Q: What surface does this nanobody cover on its target, a thioredoxin family protein from Leptospira?

Target: MEIQLVYETTCPNKETTKRLIENILLTHGILTDIIEIDKDDPNAPNFAKNLSSPTILIDGKDIEEGTEGPGGNSCRLYKNESGKLSGIPPRHLLENAILEANRKIH

Starting binder: QVQLQESGGGLVQPGGSLRLSCAASGSTFRIYQMGWYRQVPGKERELVATIKINGRTDFADSARGRFTISRGNAKNTVYLQMNNLKPEDTAVYYCWSLSDDPDSEVTWGQGTQVTVSS

Structure prediction before any mutation:
């Protein structure tokens, strides 16, 4: 299982999102590193440059399959558990995606 | 707690222009991104334009080339210049903001009506 976190250099939500992923991995006893990709790095892979921040890919798939985010210059927004928009993905979205990908290994 | 106050809506003829303003107040956190959504009754809100504190902008395809977005005072006022308005641009326009608070929830303004009719 490969987890990629794509973010802008100045994204205020990058660290909070990373910590949420780490907490989920710890809670379920999963040993996987988070690959951090700064989309503003000139050497960033081309696939990251058009993604909004933050975007989480698990085995190359966006955790919100079938949903196109706004253009690469807008913050990525997620619907949280209260039904409001937030710049941080809700735990259940991340957790379901991580557990599904982890099941495929076993 | 962030509060957003919109102004500048109104009635305009097709081909006309309007400038919307949104002032943010009451924030203890830095407002990272501001922008505009619009809503036609019975439809979902749609993105119109955004601007970040570093000056980066983005637009919906329907607005690109006709609308511009700018940020006045360093952080807390945003303007939407709408040119060559069409009847399809008739909607309630909502200012919104995203601050760097831990919950990162979007704050909405009350909305301002824009009506484009001949």
């Amino acid at each position: 299982m490969e987890i990629q976190l794509v973010y802008e250099t100045t994204c205020p939500n990058k660290e909070t999102t990373k910590r949420l992923i780490e907490n989920i991995l710890l809670t379920h006893g999963i040993l996987t590193d988070i690959i951090e990709i700064d989309k503003d790095d000139p050497n960033a892979p081309n696939f990251a440059k058009n993604l909004s921040s933050p975007t989480i890919l698990i085995d190359g798939k966006d955790i919100e399959e079938g949903t196109e985010g706004p253009g690469g210059n807008s913050c990525r927004l997620y619907k949280n558990e209260s039904g409001k928009l937030s710049g941080i993905p809700p735990r259940h979205l991340l957790e379901n995606a991580i557990l599904e990908a982890n099941r495929k290994i076993h | 707690q962030v509060q957003l106050q919109e102004s500048g809506g109104g009635l305009v003829q097709p081909g006309g222009s309007l400038r919307l303003s949104c002032a943010a107040s009451g924030s203890t956190f830095r407002i990272y991104q501001m922008g505009w959504y619009r809503q036609v009754p019975g439809k979902e809100r749609e993105l119109v334009a955004t601007i970040k504190i570093n000056g980066r902008t983005d637009f919906a395809d329907s607005a690109r080339g006709r609308f511009t977005i700018s940020r006045g005072n360093a952080k807390n006022t945003v303007y939407l210049q709408m040119n060559n308005l069409k009847p399809e641009d008739t909607a309630v326009y909502y200012c919104w903001s995203l601050s760097d608070d831990p919950d990162s929830e979007v704050t909405w303004g009350q909305g301002t009506q824009v009506t484009v009719s001949s």

A: Mostly loops: target residues E8 to N13, D40, P70 to L77, and N80 to I88. All structures and outcomes here are computed predictions, not experimental measurements.

Q: Does Q33->E, in CDR1, impair binding?

A: No, it improves predicted binding and enters the parent sequence. Both side chains touch target C75 and hydrogen-bond to its backbone; charged glutamate may be the stronger acceptor. Binder K52 also gains packing against target E8.

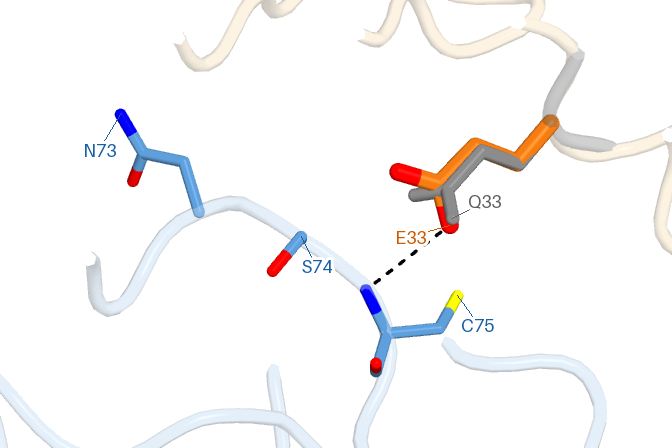
Q33->E near target N73, S74 and C75, with the old side chain gray, the new one orange and target residues blue. Here and below, any dashes link polar atoms that lie close in one sampled model; a bond that most other predictions lack is treated as absent in the text.

Q: Is Y32->W, next door, better, worse or the same as the parent sequence?

A: About the same, as modelled. Tryptophan still meets target T10 and P12, but loses tyrosine's C75 contact and hydrogen bonds to E8 and T10. Its broader ring may compensate.

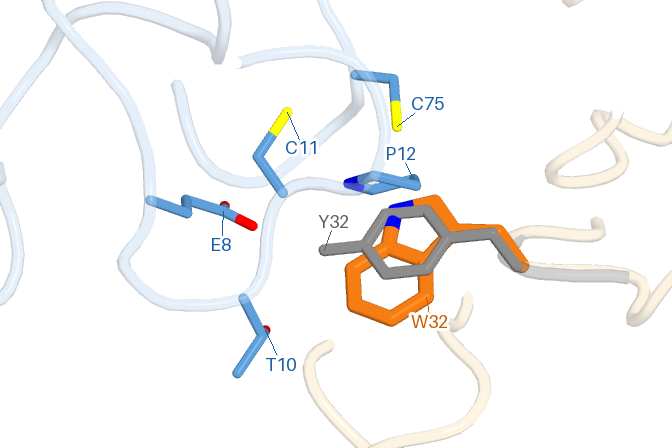
Y32->W near target E8, T10, P12 and C75.

Q: After Y32->H, does the nanobody bind more or less avidly?

A: Apparently neither; predicted binding looks unchanged. Histidine retains only the contact with target P12, so the contacts don't explain this tolerance. Tyrosine stays.

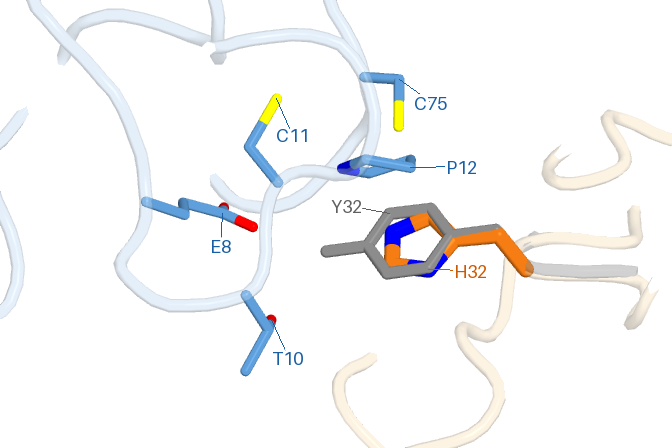
Y32->H near target E8, T10, P12 and C75.

Q: Judge N54->E, in CDR2: does binding drop?

A: No, it holds steady in the prediction. Asparagine only grazes target T10, while glutamate sits near the like-charged E8. Small gains at binder R56 and D58 may offset that repulsion. The mutation is not kept.

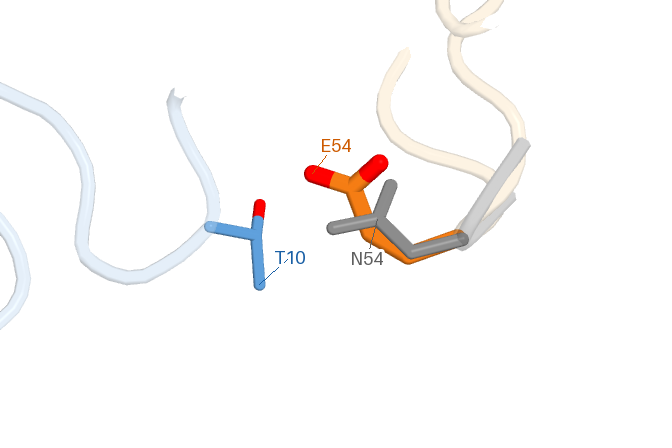
N54->E near target T10.

Q: Does D103->G, in CDR3, impair binding?

A: No, computed binding improves, and glycine joins the parent sequence. Its backbone keeps the hydrogen bond to target S86 and adds one to N13, though binder S104 loses its bonds to target N13 and G87. Glycine's flexibility may let the loop settle more comfortably.

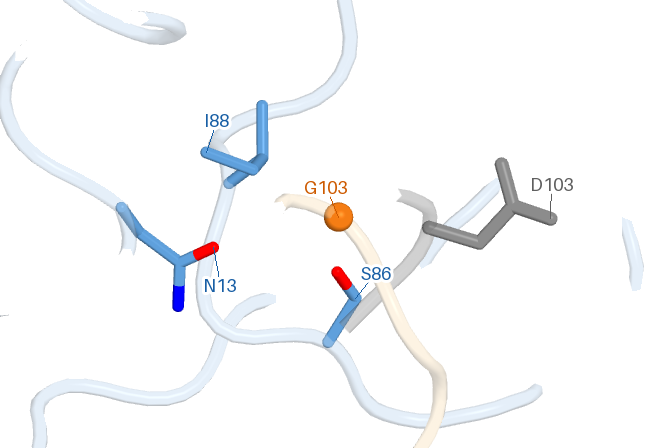
D103->G near target N13, S86 and I88.

Q: Is the L98->F design, also in CDR3, better, worse or the same?

A: Worse, by prediction. Leucine rests against target C75, and phenylalanine additionally reaches L77 and G87. More contact need not mean a better fit: the ring may crowd this spot.

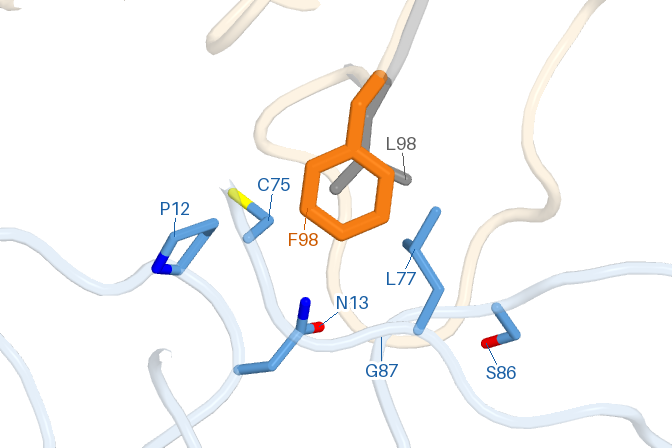
L98->F near target C75, L77 and G87.

Q: After Y32->H with G103->Y, is binding more or less avid?

A: Less avid, the model suggests. Histidine again touches only target P12, while binder Y103 keeps the backbone bond to target S86 but loses that to N13. Histidine's neutrality in an earlier parent points toward the loss of glycine, though that mutation isn't tested alone.

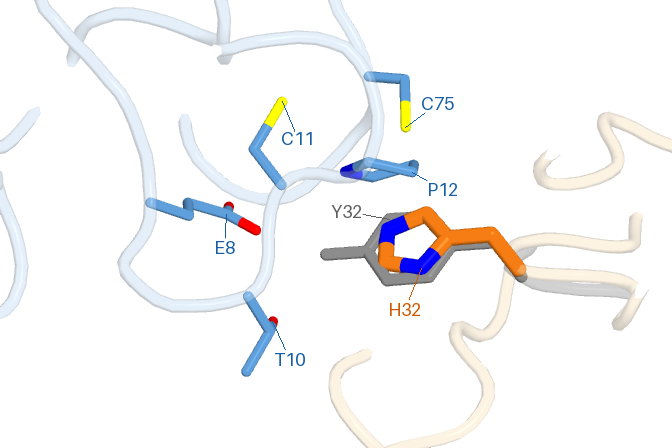
Y32->H near target E8, T10, P12 and C75.

Q: Judge Y32->F with S104->T, in CDR3: does binding drop?

A: Yes, predicted binding drops. Phenylalanine preserves the ring's packing but lacks the hydroxyl for bonding to target E8 and T10. Threonine loses serine's backbone bond to target S86 and scarcely reaches the surface. Either mutation could be responsible.

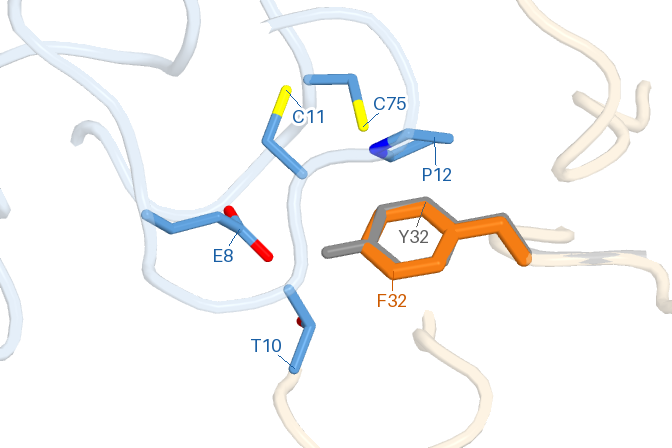
Y32->F near target E8, T10, P12 and C75.

Q: Does K52->Y, in CDR2, impair binding?

A: Yes, modelled binding is severely impaired. Tyrosine hydrogen-bonds to the backbone of target N73, S74 and C75, but gives up lysine's salt bridge to E8. Binder residues 56 to 58 also lose contacts with target N73. Both the lost charge and the added bulk probably matter.

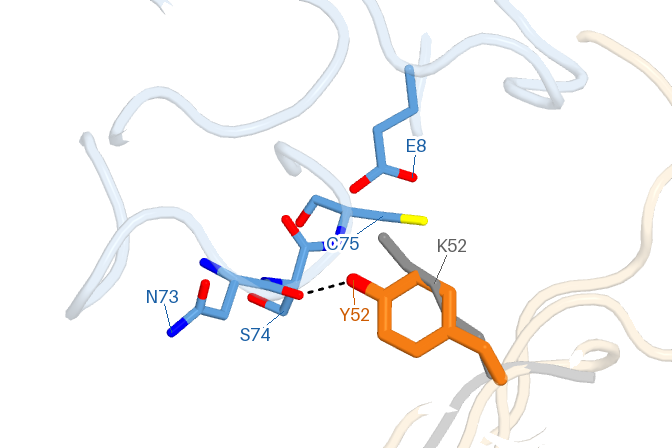
K52->Y near target E8, N73, S74 and C75.

Q: Is D58->E in CDR2, with W96->I in CDR3, better, worse or the same?

A: Better, as predicted here, and both enter the parent sequence. Glutamate loses aspartate's hydrogen bonds to the backbone of target N73 and S74, but lies against both residues and G71. Isoleucine gives up tryptophan's contact with target L77, and binder T50 now meets target S74. These contacts don't clearly explain the gain, and neither mutation can be credited alone.

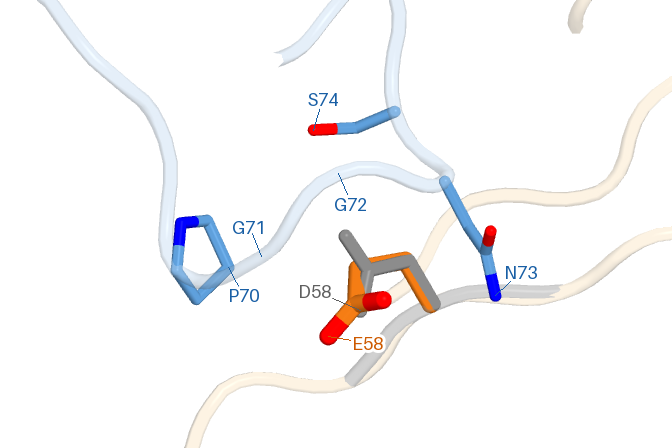
D58->E near target G71, N73 and S74.

Q: After V106->P, in CDR3, does the nanobody bind more or less avidly?

A: Less avidly, by prediction. Proline still sits against target L77 and L85, but valine's backbone hydrogen bond with L85 disappears, plausibly because proline has no amide hydrogen to donate.

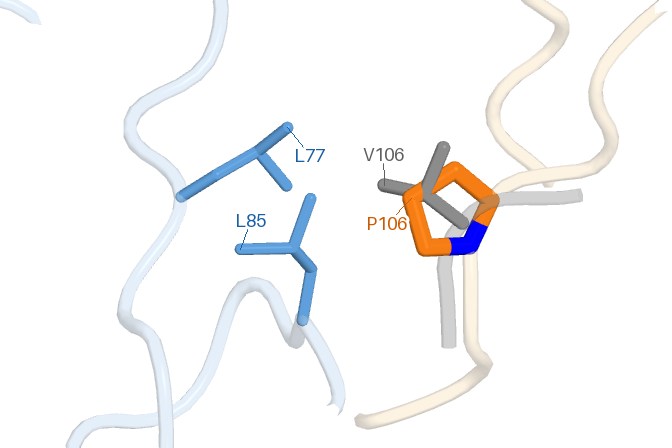
V106->P near target L77 and L85.

Q: Judge K52->H with L98->T: does binding drop?

A: Yes, it drops in the model. Histidine replaces the salt bridge to target E8 with a hydrogen bond and lets go of N73 and S74. Threonine, smaller and more polar than leucine, merely brushes target C75. Their effects can't be separated.

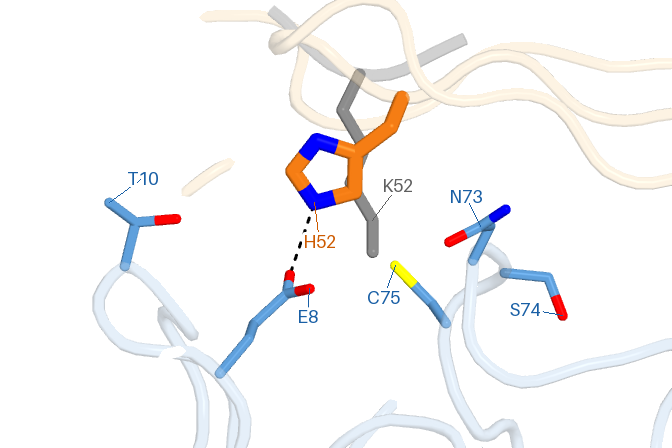
K52->H near target E8, N73 and S74.

Q: Does Y32->L with E33->M impair binding?

A: Yes, predicted binding is greatly impaired. Leucine stays against target P12 and C75 but cannot make tyrosine's hydrogen bonds to E8 and T10. Methionine touches target C75 and L77 but lacks glutamate's bond to the C75 backbone. Nonpolar contact seems a poor substitute for these CDR1 bonds.

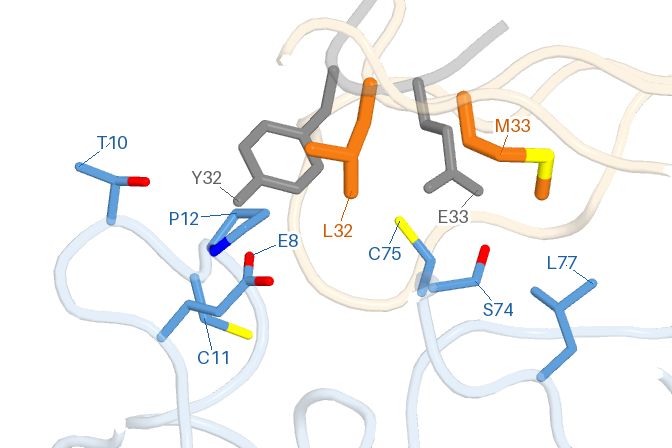
Y32->L and E33->M near target E8, T10, P12, C75 and L77.

Q: Is E33->M alone better, worse or the same as the parent sequence?

A: Far worse, as computed, so this mutation suffices for a large loss. Methionine leaves target C75 for L77, and binder Y32 and K52 lose hydrogen bonds to target T10 and N73, respectively. A polar anchor here may help position those residues.

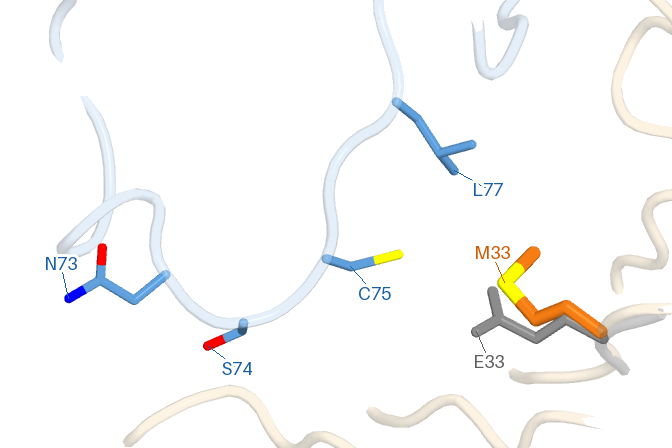
E33->M near target N73, S74, C75 and L77.

Q: After E105->K, in CDR3, is binding more or less avid?

A: Much less avid, the prediction says. Glutamate hydrogen-bonds to target N80 and lies against K84. Lysine might be repelled by target K84, but this design has no reliable modelled placement, so its contacts are unknown.

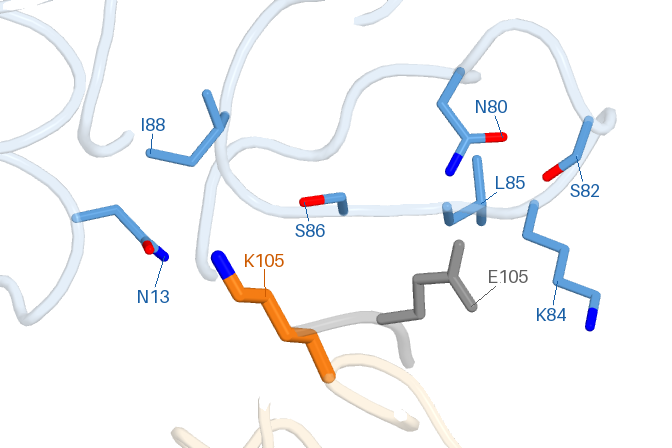
E105->K laid onto the parent's pose, near target N80 and K84.

Q: Judge E105->W: does binding drop?

A: Yes, predicted binding drops sharply, again without a trustworthy structure. Since tryptophan is uncharged, repulsion cannot explain both results. Losing glutamate's fit with target N80 and K84 is the likelier shared cause.

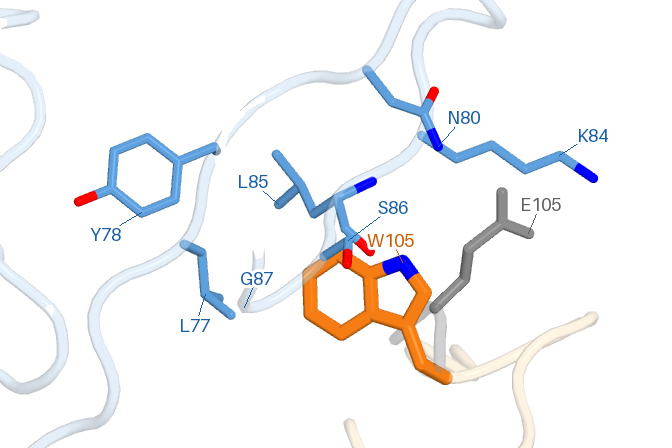
E105->W laid onto the parent's pose, near target N80, K84 and L85.

Q: Which design is best overall?

A: The one carrying Q33->E, D58->E, W96->I and D103->G. Its predicted binding is far better than the starting binder's, and its interface is modelled with confidence.

Final binder: QVQLQESGGGLVQPGGSLRLSCAASGSTFRIYEMGWYRQVPGKERELVATIKINGRTEFADSARGRFTISRGNAKNTVYLQMNNLKPEDTAVYYCISLSDDPGSEVTWGQGTQVTVSS

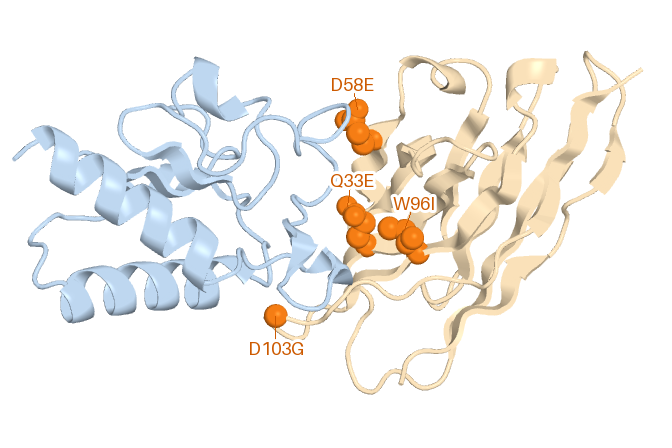
The final complex, with the target pale blue, the binder pale orange and side chains that differ from the start as orange spheres.

Q: What does this target want from a binder?

A: The predictions favor polar anchors: binder E33 on the backbone of target C75, binder K52 paired with target E8, and binder E105 beside target N80 and K84. They also favor flexible glycine at binder position 103, leucine at 98 against target C75, and valine at 106, whose backbone pairs with target L85. Binder E58 and I96 are supported only as a pair.

Binder position 54 tolerates glutamate, and position 32 accepts tryptophan or histidine, though neither beats tyrosine. The predictions advise against methionine at binder 33, large rings at 52 or 98, proline at 106, and lysine or tryptophan at 105.